Editing a minibinder against a Pseudomonas CdiI immunity protein

The target was a CdiI immunity protein domain-containing protein from Pseudomonas, with this sequence: MKDYYNIADIRSLLFVFDIENTDDEEREEIIVSKNVNDEKELSELFDVLIRPEFLVYKEKEREFLISTISYFLDVNDTFDQVFKKMTTYFDDEVIDQRKFMTILLGCLQRYQRDES

The starting design was a minibinder of 91 residues: SLESGEPLTEEEAEAELEAAFRKHGQQLAAVVENLGDFIVQMKAAAESGSITREQAIQLIEERLEQSVKKMQRIIDRLEAKVDEVIAAYLQ

The two are predicted to dock like this:
């Protein structure tokens, strides 16, 4: 089980926010318009930009991604390997990386339920 | 803070400016790095014959234009943040 979960899969999902992603000025403006340290605004950002990417995965892959995030939260990971390795369009630094990931997990669980 | 309606202290303003320059500086550095990586990729593609030299030059010029515009947007956002901090400090 431990050799099974890979934190790099989380980075792949979050690549939509990465400044290295393909150029899209409209997406960029959506990202910079949100305070990622406000739970409501962060959830809205995920609904617009993460949900479409997440739903491209097959059901088993979506379940596995949810389990991956849950696992790293359960083992008290700081997620430095996620946030240190990406430069985002966020206008603010993410103050609480674990809170960010907890909100993301909740959003993904909702998206998965809504698809069933 | 910027939302409290009270003027920022000098220490608070300095911290806000430092954070803004650090964040936007990191973004600018990433844009430059991406452009450099793209140029290397296009040079390799032209050398391998996957594209012509003229095609590589055109793709590089298009990416350069996109990168300059992106950097300008980042700079504009930094300026807006600096203006906001200064206004809150001098309030």
């Amino acid at each position: 089980m431990k050799d099974y979960y890979n934190i790099a899969d989380i980075r792949s999902l979050l690549f939509v926010f990465d400044i290295e992603n393909t150029d899209d000025e409209e997406r960029e403006e959506i990202i910079v318009s949100k305070n990622v340290n406000d739970e409501k605004e962060l959830s809205e950002l995920f609904d617009v930009l993460i949900r479409p990417e997440f739903l491209v995965y097959k059901e088993k892959e979506r379940e596995f991604l949810i389990s991956t995030i849950s696992y790293f939260l359960d083992v008290n990971d700081t997620f430095d390997q996620v946030f240190k390795k990406m430069t985002t369009y966020f206008d603010d630094e993410v103050i609480d990386q674990r809170k960010f990931m907890t909100i993301l997990l909740g959003c993904l669980q909702r998206y998965q339920r809504d698809e069933s | 803070s910027l939302e409290s309606g009270e003027p920022l202290t000098e220490e608070e303003a300095e911290a806000e400016l430092e954070a803004a320059f650090r964040k936007h500086g990191q973004q600018l550095a990433a844009v430059v790095e991406n452009l450099g990586d793209f140029i290397v990729q296009m040079k390799a593609a032209a050398e391998s014959g996957s594209i012509t030299r003229e095609q590589a030059i055109q793709l590089i010029e298009e990416r350069l234009e996109q990168s300059v515009k992106k950097m300008q947007r980042i700079i504009d956002r930094l300026e807006a943040k600096v203006d906001e901090v200064i206004a809150a400090y001098l309030q």

The site combined acidic side chains with exposed loop backbone. One stretch of the target ran from a loop bearing I19, E20 and D23 into a helix bearing E25, E28 and V32. A second target loop ran from T87 through the aromatic Y89 and F90 to the acidic D91, D92 and E93.

On the binder's first helix, K23 lay against target F90, H24 hydrogen-bonded to target D91, and Q27 reached both loops, while A30, V31 and N34 touched target T87, I19 and E20, respectively. The second helix presented K70, R73 and R77 to the target's first stretch.

All structures and outcomes here were computed, with each effect judged by a score of the predicted interface and none confirmed by experiment. Each trial edited the best design so far, called the parent. Residues belong to the binder unless marked as the target's.

Trial 1. Q26→N was inferior to the parent by the score. Q26, on the first helix, had only grazed target T87 and E93, and the shorter asparagine grazed just T87. More changed nearby: H24 lost its hydrogen bond to target D91, Q27 lost its bond to the backbone of target F90, and K23 left target F90 for a salt bridge and backbone bond with target D91. A residue at the rim may therefore matter through its effect on its neighbours.

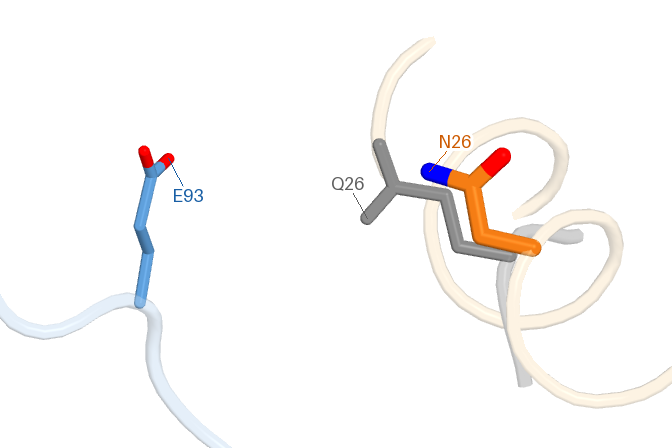
Q26→N is shown near target E93, with the old side chain gray, the new one orange and the target's residues blue. Throughout, dashed lines are the polar contacts of just the one model drawn; the description keeps to bonds found in a majority of the models.

Trial 2. E12→Q + Q27→K + I39→V + R63→K gave an inferior design by the score. Only position 27 had steady contact with the target. Glutamine there had hydrogen-bonded to the backbone of both target T88 and F90, whereas lysine kept only the F90 bond while resting against target I19 and T87. Among other shifts, H24 lost its bond to target D91 and K70 its salt bridge to target D23. Q27→K was the likeliest cause, though it was not isolated.

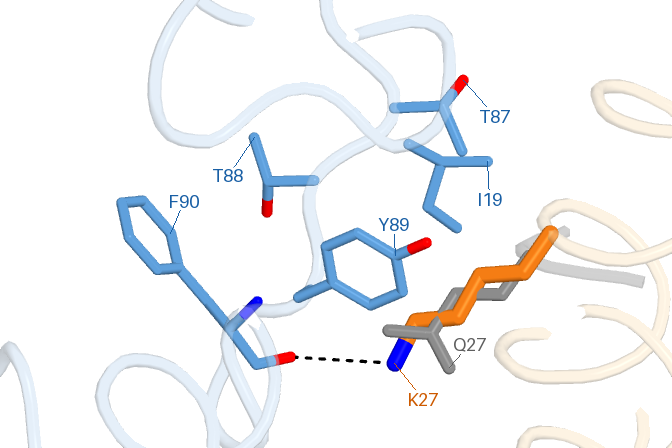
Q27→K is shown with target I19 and T87 through F90.

Trial 3. Q26→K + Q27→V + I74→V + R77→K was far inferior by the score. The binder could no longer be placed on the target with confidence, so there were no new contacts to read. A valine side chain cannot form the hydrogen bonds Q27 had made, and lysine is shorter than R77, which had reached target E28 and V32. Either change, or those at the lightly touching positions 26 and 74, could have contributed.

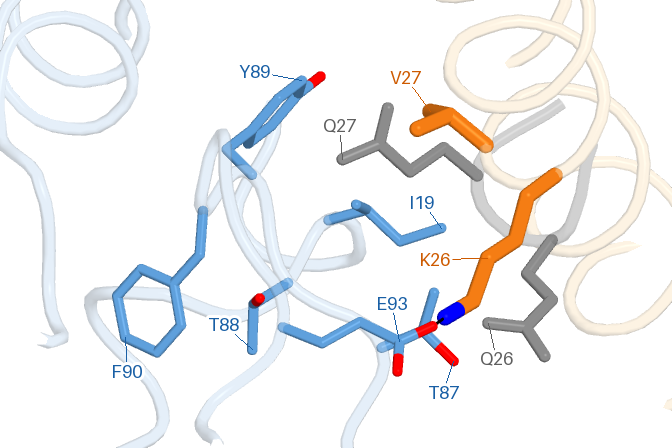
Q27→V and Q26→K appear beside target I19, T87 through F90, and E93.

Trial 4. Q27→S + V31→F + Q66→D + K70→R proved far inferior by the score, with no reliable placement. Q27, V31 and K70 had all met target I19, so its surroundings changed in several ways at once. Q66→D also put a negative charge at a position that had brushed target D23. Lost bonds, crowding and repulsion were all plausible, but could not be separated.

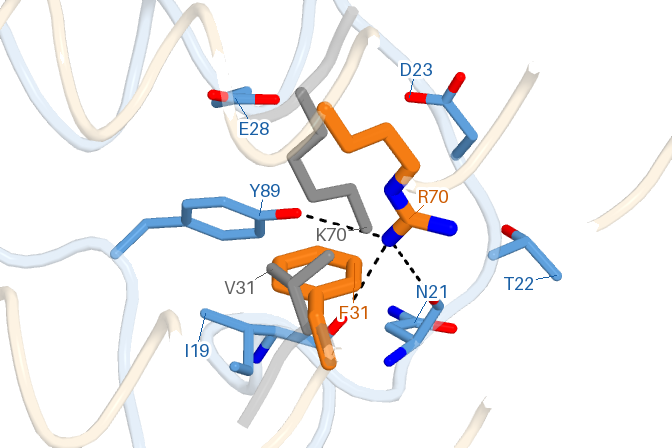
K70→R and V31→F are drawn with target I19, N21, T22, D23, E28 and Y89.

Trial 5. Q41→F left the score about level with the parent's. Neither the glutamine nor the phenylalanine at this first-helix position made steady contact with the target, so the added hydrophobic surface apparently had no partner. The edit was not kept.

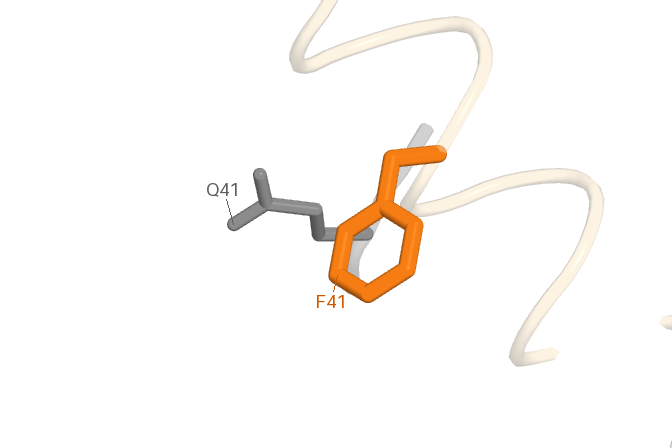
Q41→F is shown with no target residue close enough to be drawn.

Trial 6. K70→M was inferior by the score. The lysine had tied both target loops together, hydrogen-bonding to the backbone of I19, forming a salt bridge with D23, and both bonding to and lying against Y89. Methionine merely touched target D23, and the first helix lost contacts with target I19, F90 and D91. Since methionine is also long and flexible, the missing charged amino group was the probable reason.

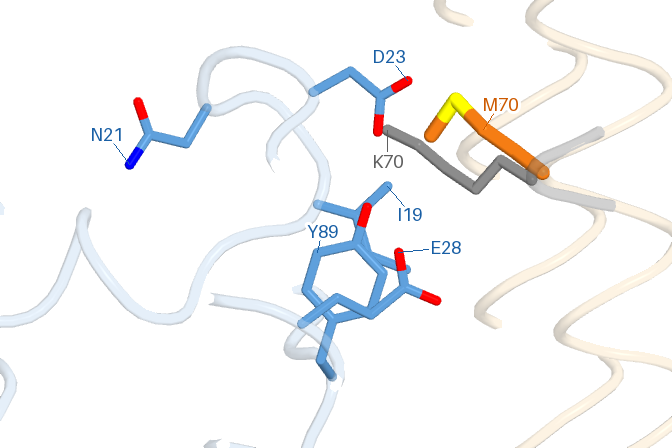
K70→M is shown among target I19, N21, D23, E28 and Y89.

Trial 7. K70→H made the design far inferior by the score. Histidine rested against target I19 and Y89 but reproduced none of the lysine's polar bonds. As with methionine, Q27 lost its bond to the backbone of target F90 and V31 lost touch with target I19; R73 also parted from target D23. Both substitutions suggested that this position needed a positive hydrogen-bond donor on a long stalk, which the short, mostly neutral histidine could not supply.

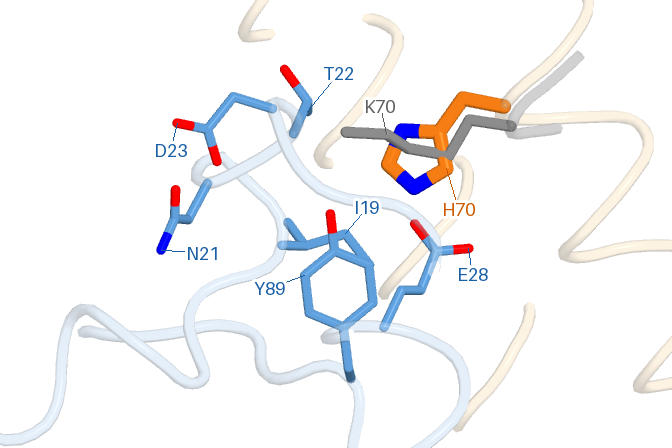
K70→H is shown among target I19, N21, T22, D23, E28 and Y89.

Trial 8. R77→I was far inferior by the score and left the binder's position uncertain. On the second helix, the arginine had formed a salt bridge with target E28 and lain against both that residue and target V32. Isoleucine might suit a valine neighbour, but it lacks arginine's charge and reach, which probably mattered more.

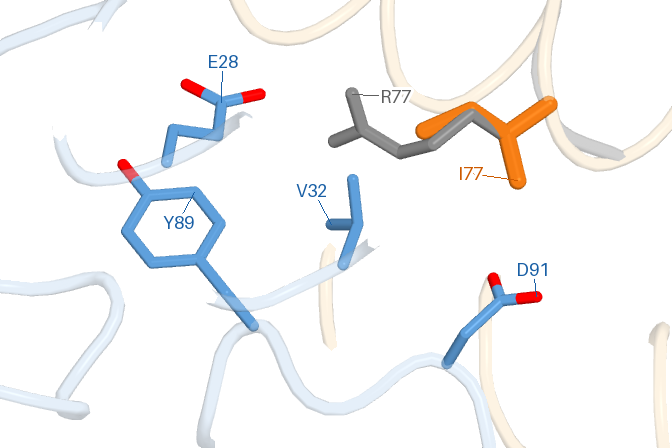
R77→I, laid onto the parent's pose, is shown with target E28, V32, Y89 and D91.

Trial 9. R73→E came out far inferior by the score, and the prediction settled on no dependable complex. R73 had formed salt bridges with target D23, E25 and E28. Glutamate reversed the charge facing this acidic cluster, presumably turning attraction into repulsion.

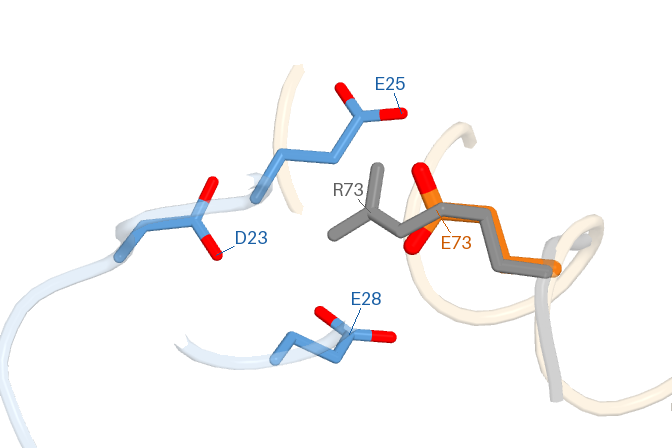
R73→E, laid onto the parent's pose, faces target D23, E25 and E28.

Trial 10. R77→L was far inferior by the score, with no trustworthy arrangement of the two proteins. Leucine generally suits a helix better than isoleucine, yet it fared similarly. That pointed away from helix stability and toward the loss of the long, positive side chain that had paired with target E28.

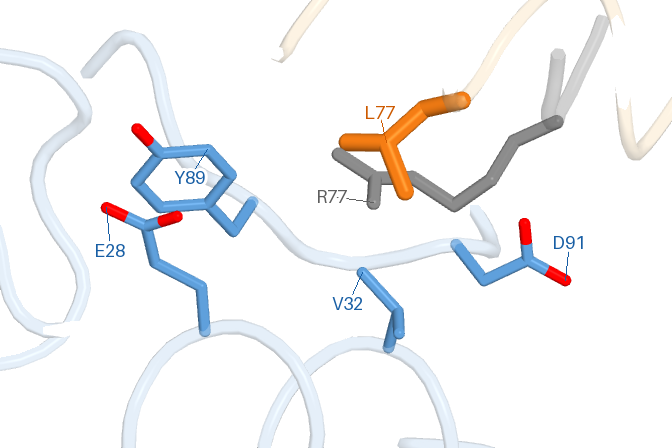
R77→L is drawn with target E28, V32, Y89 and D91.

Trial 11. K23→H was superior by the score. Where lysine had only leaned on target F90, histidine hydrogen-bonded to that residue's backbone and lay against target D92 and E93. A compact polar ring seemed to fit this loop better than a flexible positive chain, despite the acids nearby. R73 lost its salt bridge to target D23, but the design improved overall and became the parent.

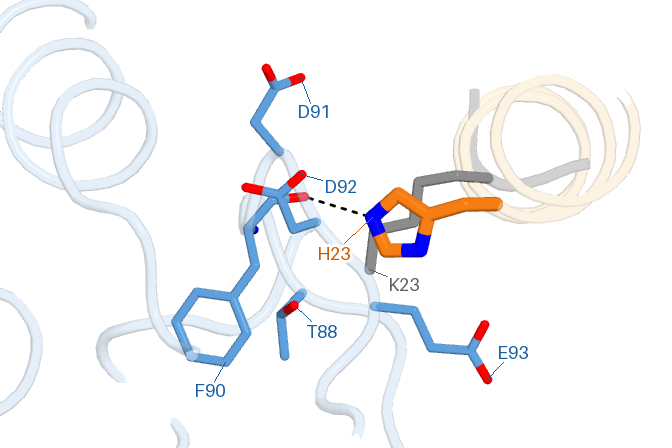
K23→H is shown beside target T88 and F90 through E93.

Trial 12. K81→V was inferior to the new parent by the score. In that parent, K81 on the second helix had formed a salt bridge with target D92, whereas valine made no steady contact. R73 regained its bridge to target D23, but this apparently did not make up for the lost charge pair.

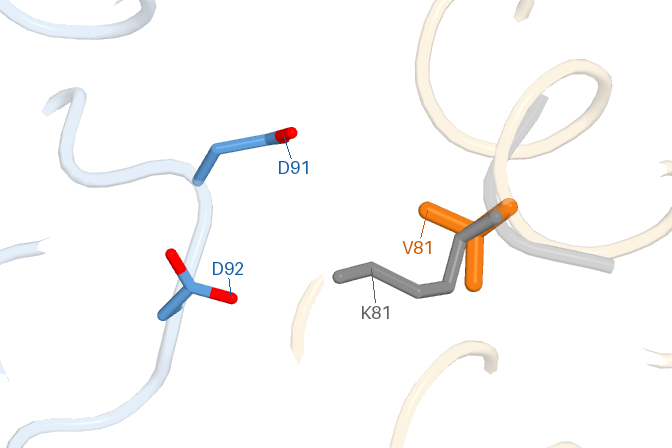
K81→V is shown near target D91 and D92.

Trial 13. Q27→L produced a far inferior design by the score. Leucine still touched target I19, but gave up target T87 and the backbone hydrogen bonds to target T88 and F90. On the other helix, I74 took over from K70 against target Y89, and R77 lost its salt bridge to target E28. This single edit suggested that the glutamine's amide helped to seat both helices, a job that a nonpolar group of similar size could not do.

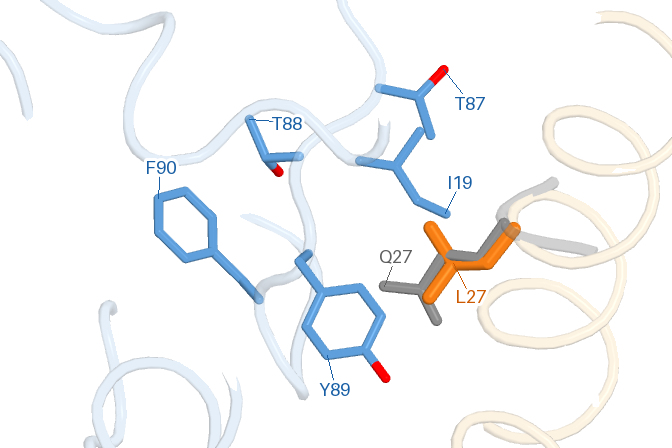
Q27→L appears with target I19 and T87 through F90.

Trial 14. H23→R + Q27→K + S67→G + I86→V was inferior by the score. R23 bonded to target T88 and F90 but left target D92 and E93. K27 exchanged the backbone bond to target T88 for one to target Y89 and formed a salt bridge with target D91. Meanwhile H24, K70 and K81 lost their bonds to target D91, Y89 and D92, so new polar contacts came at the expense of existing ones. Positions 67 and 86 had no steady target contact, although glycine can weaken a helix. No single edit could be blamed.

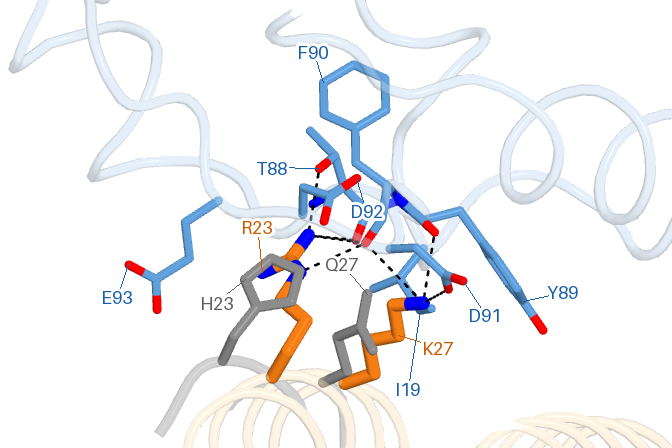
Q27→K and H23→R are drawn with target I19 and T88 through E93.

Trial 15. Q27→V + N34→K + R77→N + K81→A was far inferior by the score, and the binder could not be reliably positioned. The edits removed the side chains that had bonded to the backbone of target T88 and F90 and paired with target E28 and D92. Positions 27, 77 and 81 had each been sensitive to single edits. Any benefit from a lysine near target E20 could not be seen in this company.

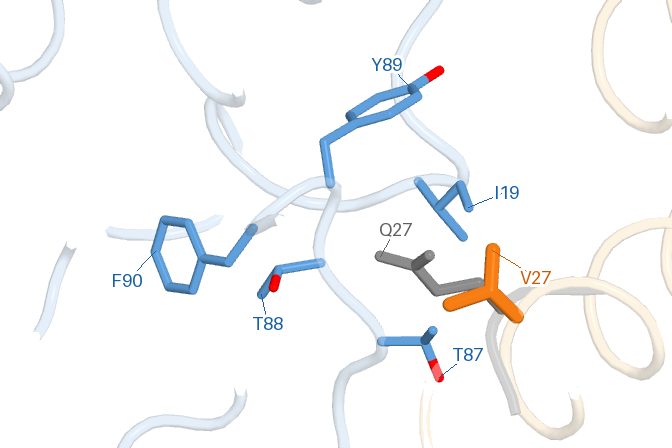
Q27→V, laid onto the parent's pose, is shown with target I19 and T87 through F90.

Trial 16. R22→K + H23→K + N34→Q + R77→F proved far inferior by the score, with no convincing placement. The set undid the favourable histidine and removed the charge that had paired with target E28. The result resembled those for isoleucine and leucine at position 77, making R77→F a strong suspect. The milder edits near target E93 and E20 could not be judged separately.

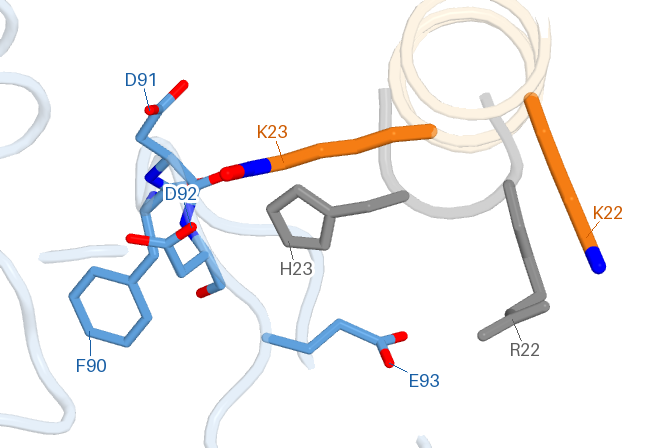
H23→K and R22→K are shown beside target F90 through E93.

Trial 17. T9→N + H23→R + G36→P + I51→V was inferior by the score. Arginine again bonded to target T88 and F90 without keeping histidine's contacts with target D92 and E93, and K81 again lost its salt bridge to target D92. E3 gained a hydrogen bond to target N35. The other edited positions had no steady target contact, but a proline within the first helix could have distorted it, so the arginine's share remained uncertain.

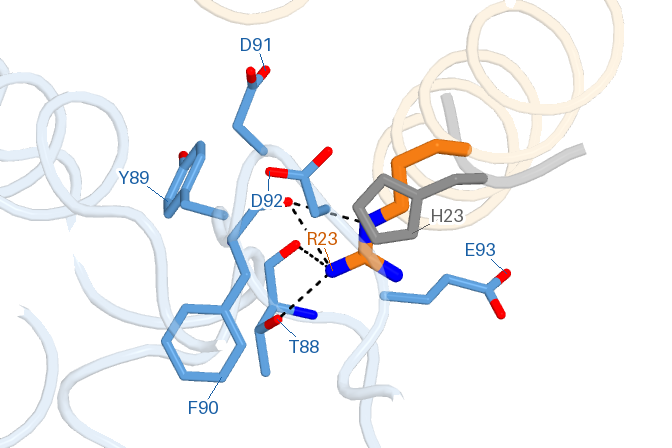
H23→R is shown along target T88 through E93.

Trial 18. H24→K + L35→F + E62→D + K81→R was superior by the score, and all four edits were kept. H24 had hydrogen-bonded to target D91; lysine formed both a salt bridge with it and a bond to its backbone. R81 bridged target D91 and D92, where K81 had reached only D92, and E3 gained a bond to target N35. Positions 35 and 62 made no steady target contact before or after. Better charge pairing with the acidic loop was the likely explanation, though no edit was tested alone.

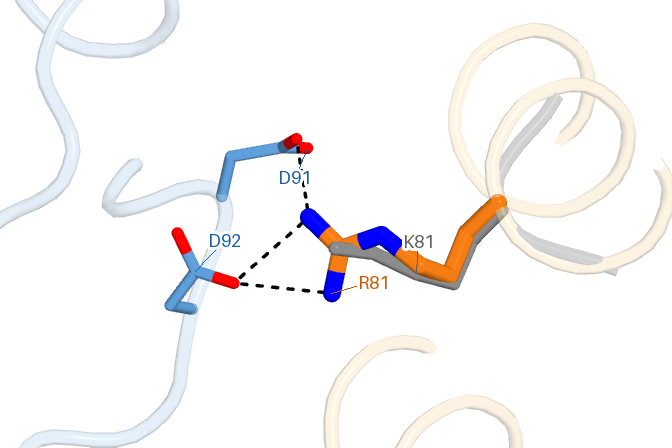
K81→R is shown with target D91 and D92.

The best design overall came from trial 18. It carried K23→H + H24→K + L35→F + E62→D + K81→R, was far superior to the start by the score, and had a confidently predicted interface. Its sequence was: SLESGEPLTEEEAEAELEAAFRHKGQQLAAVVENFGDFIVQMKAAAESGSITREQAIQLIEDRLEQSVKKMQRIIDRLEARVDEVIAAYLQ

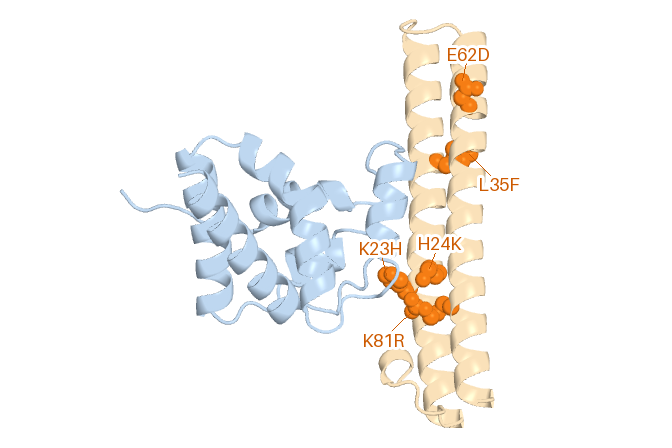
The whole final complex is shown with the target pale blue, the binder pale orange and the side chains that differ from the start as orange spheres.

Against this target, the predictions favoured a row of long, positive side chains on the second helix. They preferred lysine at 70 to link target I19, D23 and Y89, arginine at 73 for target E25 and E28, and arginine at 77 for target E28 and V32. At 81 they favoured a positive residue facing target D92, with arginine also reaching target D91.

On the first helix, they favoured side chains that hydrogen-bonded to the target's loop backbone: glutamine at 27, histidine at 23 and, as part of a combined change, lysine at 24. In the final model, A30, V31 and N34 added packing and R22 paired with target E93. D37 sat near the like-charged target E20, a possible liability that no trial tested.

The predictions argued against hydrophobic replacements at 27, 70, 77 and 81, histidine at 70, a negative charge at 73 and shortening Q26 to asparagine. Positive charge was not a universal answer to this acidic site, since histidine outdid lysine at 23 and both designs with lysine at 27 were inferior. The favoured binder put charge where it met a carboxylate and kept well-fitted polar groups against the exposed backbone.